The target was isoform 2 of calcium and integrin-binding family member 3.

Target sequence: MGNKQTVFTHEQLEAYQDNPFRQRIAQVFSEDGDGHMTLDNFLDMFSVMSEMAPRDLKAYYAFKIYDFNNDDYICAWDLEQTVTKLTRGGLSAEEVSLVCEKVLDEADGDHDGRLSLEDFQNMILRAPDFLSTFHIRI

Starting minibinder sequence: DDDEEEEEERRRRITRELVRILIKMMVSVLVPYFKLFVILFAAIADDDDDDDDEAISAVKEIVRPFREKTRYNTYELKELVKEL

All structures and binding effects described here were computed, not measured.

The binder mutation L18E was predicted to be strongly deleterious and was dropped. L18, in the binder's first helix, had rested against target K102. Glutamate might seem a natural partner for lysine, but no reliable bound structure emerged, suggesting that the site favored nonpolar contact.

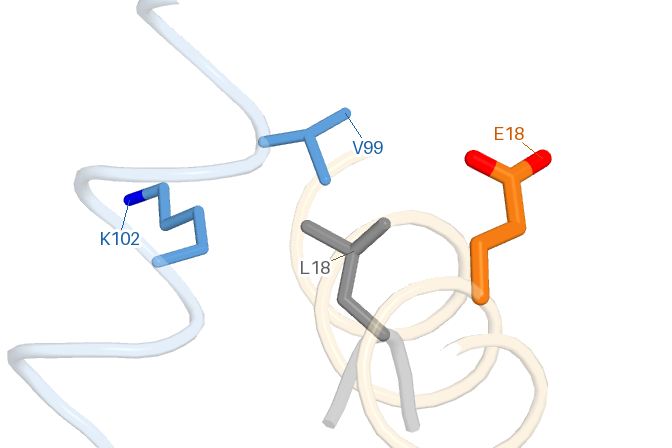
L18E near target V99 and K102, with the old side chain gray, the new one orange and target residues blue. In every panel, a dashed line is a polar contact in that particular model; the description keeps to bonds found in a majority of the models.

The mutant V31M/F37M/V38R was predicted to bind more tightly and became the best design so far. Along the first helix, M31 kept valine's contacts with target T133 and F134 and added H135, while M37 took over phenylalanine's place against target Y16, F42, M45 and F46. R38 still touched target F46, but also reached I136 and hydrogen-bonded to the R137 backbone. Longer reach may have helped, though no mutation could be credited alone.

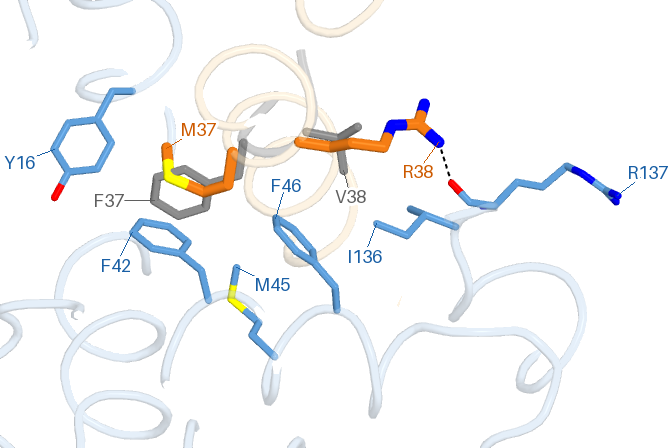
F37M and V38R with target Y16, F42, M45, F46, I136 and R137.

L30Y/K35F/L36Q brought a predicted loss and was discarded. Binder Y30 kept target F134 but traded I25 and I65 for M49 and A62, and F35 settled against target I136. Q36 gave up leucine's contacts with target A15 and Y16. Polar groups at these two former leucine sites may have outweighed the added packing.

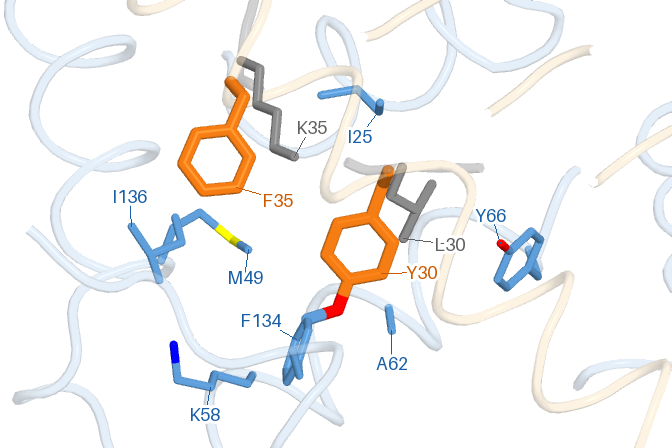
L30Y and K35F with target I25, M49, A62, F134 and I136.

L36I was predicted to improve binding and was carried forward in the best design so far. Isoleucine, which branches closer to the backbone, lay against target Q17 instead of A15 and Y16, and binder I44 gained target F8. Other contacts vanished, including the hydrogen bond from binder R38, so the contacts alone did not explain the result.

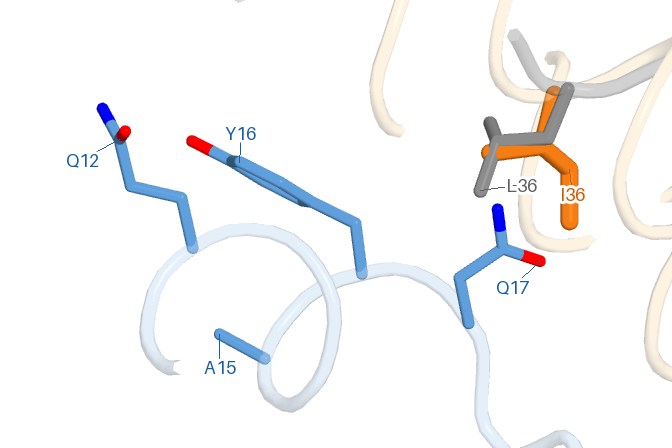
L36I with target Q12, A15, Y16 and Q17.

Y33H/F34Y/D47Y was predicted to bind more weakly and was not kept. The smaller binder H33 held target R22 and I25 but lost L13, Q17 and M45. Y34 carried a hydroxyl into a hydrophobic patch and lost target F42, M45 and I136. Loop residue 47 still met target K4, so the cost probably lay in the two helix mutations.

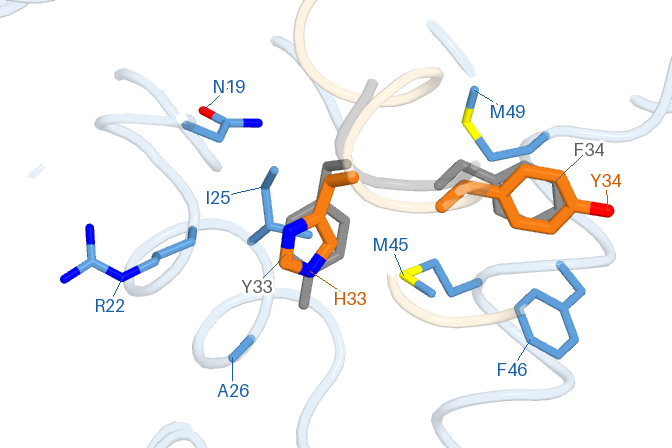
Y33H and F34Y with target R22, I25, M45, F46 and M49.

For V19A/M37D/F66Y, a large loss was predicted, and the mutant was rejected. Binder V19 had packed against target V103, E106 and M123, whereas alanine only grazed the first two. Methionine 37 had sat among target F8, L13, M37 and F42; aspartate hydrogen-bonded to target Y16 but put a charge in nonpolar surroundings, which was plausibly costly. In the second helix, Y66 left target N19.

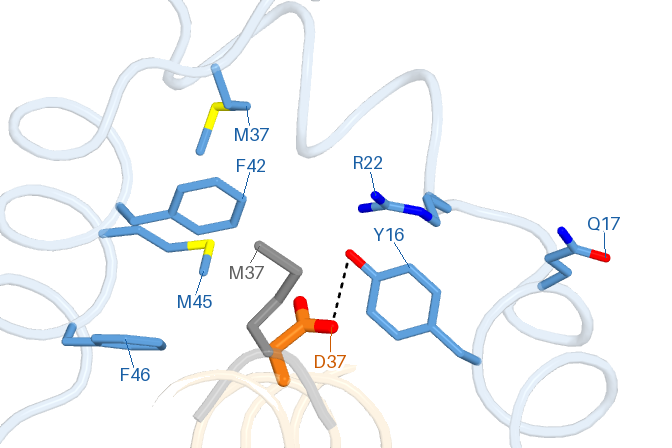
M37D with target Y16, M37, F42 and F46.

T70R, in the binder's second helix, was predicted to impair binding and was set aside. Threonine had lain against target R88. Arginine did too, but brought two positive charges together, making repulsion the likely cause.

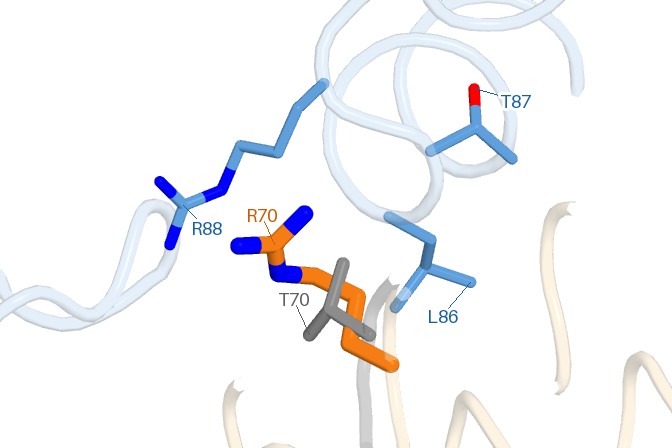
T70R with target L86, T87 and R88.

The combination I36F/L40R/F66L was predicted to be deleterious and was dropped. Binder F36 exchanged target Q17 for F8 and Y16, the rings that L40 had covered, while R40 only brushed target T6 and F8. L66 lost target N19. A charged side chain was perhaps a poor substitute for leucine against aromatic rings.

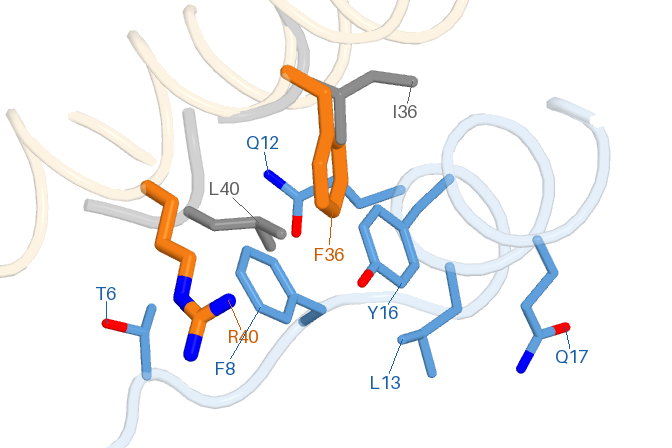
I36F and L40R with target T6, F8, Y16 and Q17.

I23V was predicted to be neutral, and isoleucine stayed. The shorter side chain, in the binder's first helix, kept target M123 and I124 and lost A127, a contact that was apparently dispensable.

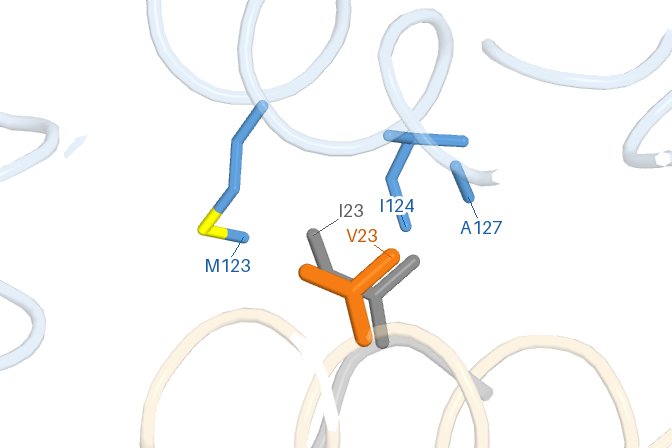
I23V with target M123, I124 and A127.

K24R left predicted binding about the same and was not adopted. The binder's lysine had only skimmed target D129, and arginine found no lasting partner, consistent with a position that contributed little.

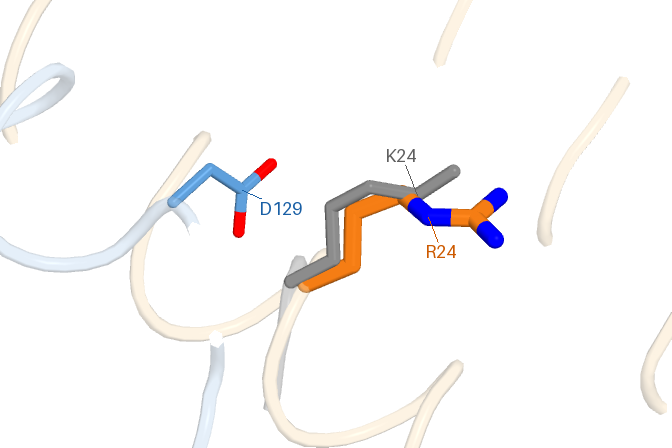
K24R with target D129.

M26L/V27T/L40M produced no clear predicted change and was not kept. Binder L26 preserved the backbone hydrogen bond to target Y66, trading T82 and F120 for L86. T27 lost target F134 but hydrogen-bonded to T133, possibly compensating for its polarity. M40 retained target F8 and Y16 and added L13.

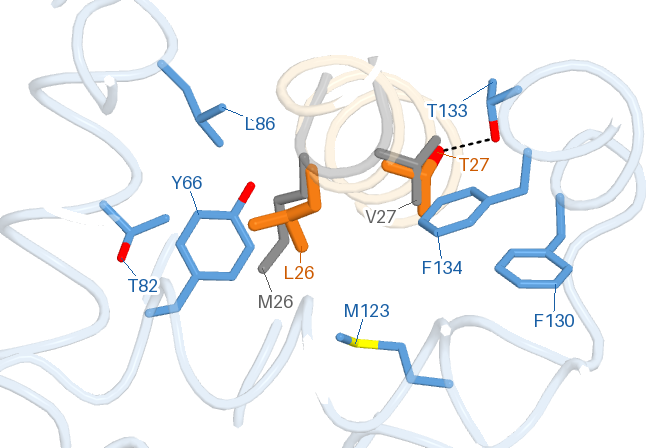
M26L and V27T with target Y66, T82, L86, F130, T133 and F134.

The mutant M25Y/M37F/R67E was predicted to bind much more weakly and was discarded. Binder Y25 hydrogen-bonded to the target L86 backbone but lost T87. The restored F37 touched target F42 and M45, without methionine's reach to F8, L13 and M37. In the second helix, E67 forfeited arginine's salt bridge to target D18. This charge reversal was a plausible contributor, though it was not tested alone.

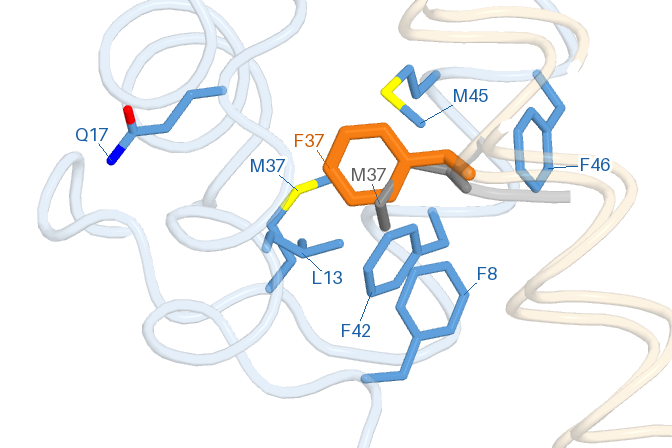
M37F with target F8, L13, M37, F42 and M45.

For L30I the prediction was neutral, so leucine remained. The binder's isoleucine kept target I65 and F134 and exchanged I25 for M49 and A62. Tyrosine had made a similar shift but had also lost I65, so this pocket may suit aliphatic side chains of about leucine's size.

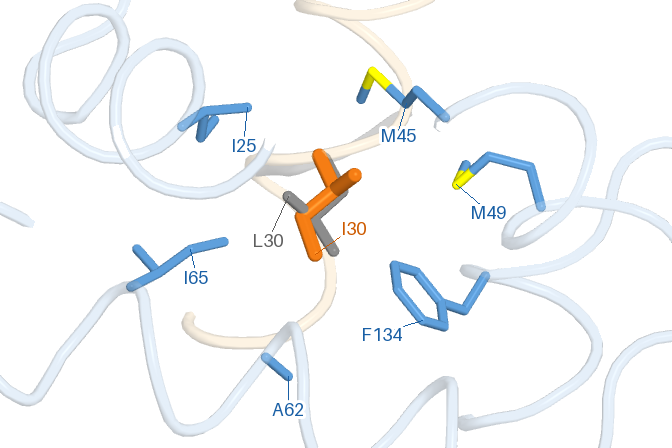
L30I with target I25, M49, A62, I65 and F134.

L18A/Y33R/L40F was predicted to impair binding severely and was rejected. Binder A18 lost leucine's contact with target V99. R33 kept target R22 and I25 and hydrogen-bonded to Y16, but gave up L13, Q17 and M45. F40 still covered target F8 and Y16, pointing to lost hydrophobic packing at 18 and 33 as the likelier cause.

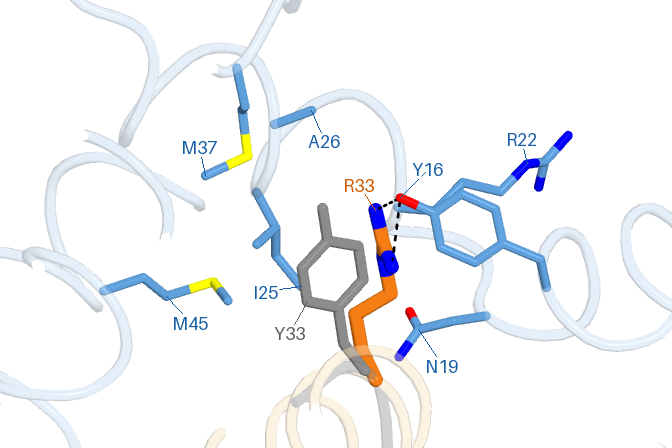
Y33R with target Y16, N19, R22, I25 and M45.

S28A had little predicted effect and was not carried forward. The binder's serine had scarcely met target T133, and alanine made no stable contact, so the hydroxyl seemed unnecessary.

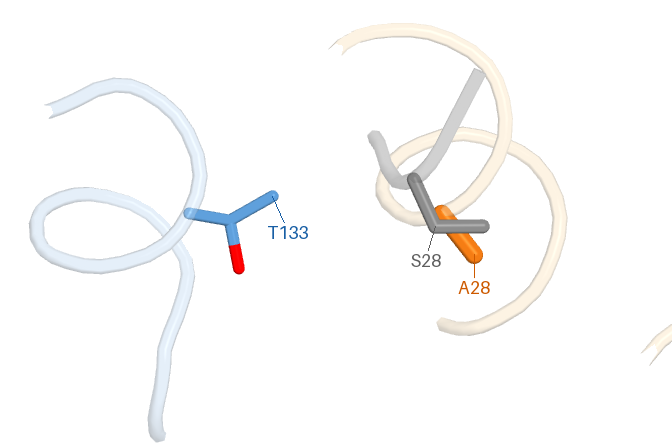
S28A with target T133.

D47S was predicted to be neutral, and aspartate was retained. This binder loop residue had touched target K4 without forming a salt bridge, which may explain why serine's fainter contact mattered little.

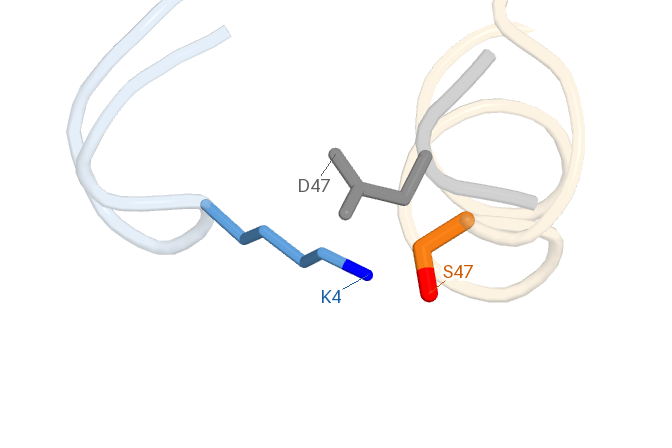
D47S with target K4, the old binder overlaid on the new pose.

L18E/K24Y/F66Y gave a large predicted loss and was dropped. The original binder residues had met target V99, D129 (faintly) and N19, respectively, but the mutant could not be placed reliably on the target. L18E alone had done the same to the starting design, making it the leading suspect.

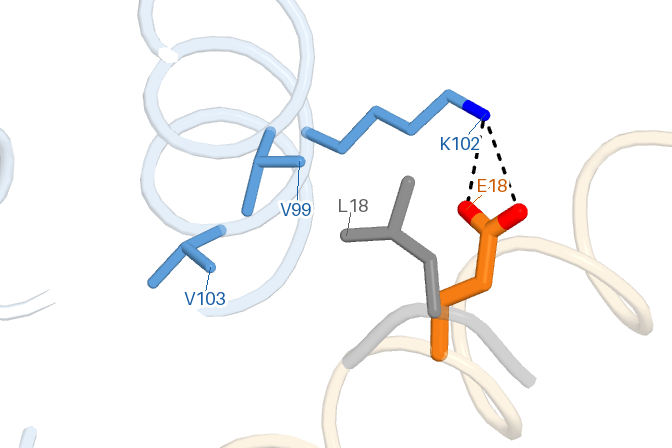
L18E with target V99, K102 and V103.

F34L/I56N/R67H was predicted to weaken binding and was not kept. Binder L34 held target M45, M49 and I136 but lost the rings of F42 and F46. H67 replaced the salt bridge to target D18 with a hydrogen bond. N56 formed new hydrogen bonds to target T9 and Q12, which apparently did not make up the difference.

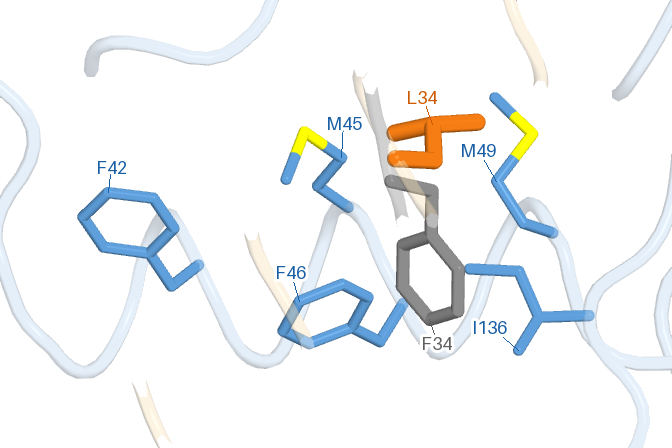
F34L with target F42, M45, F46, M49 and I136.

The best design overall carried V31M, L36I, F37M and V38R. It was predicted to bind far more tightly than the starting design, with a confidently modelled interface.

Final sequence: DDDEEEEEERRRRITRELVRILIKMMVSVLMPYFKIMRILFAAIADDDDDDDDEAISAVKEIVRPFREKTRYNTYELKELVKEL

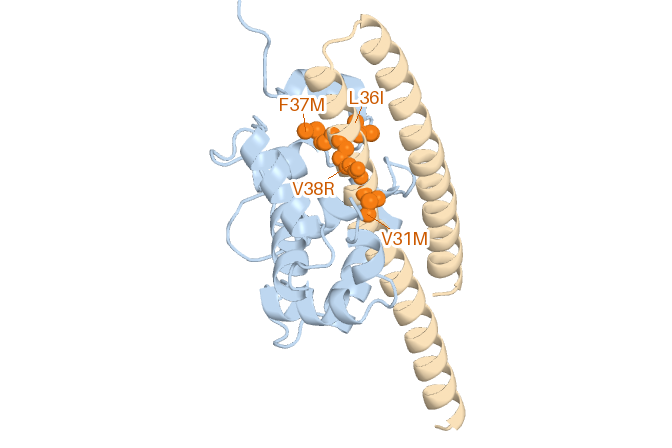
The final complex, with the target pale blue, the binder pale orange and side chains differing from the start as orange spheres.

The predictions favored a long hydrophobic face on the binder's first helix. At one end, L18 and V19 covered target V99, V103 and M123. In the middle, positions 23, 26 and 30 accepted similar aliphatic residues, and 27 accepted threonine. Further along, Y33 spanned target L13, I25 and M45, F34 met target F42 and F46, and leucine or methionine at 40 covered target F8 and Y16. Isoleucine was preferred to leucine at 36, while M31, M37 and R38 were favored as a set. On the second helix, R67 paired with target D18. Binder positions 24, 28 and 47 tolerated modest changes.

The clearest things to avoid were glutamate at binder position 18 and arginine at 70, beside target R88. On the weaker evidence of combined mutations, the predictions also disfavored charge at 37 or 40, smaller side chains at 18 or 19, tyrosine at 30, and replacement of Y33, F34, F66 or R67.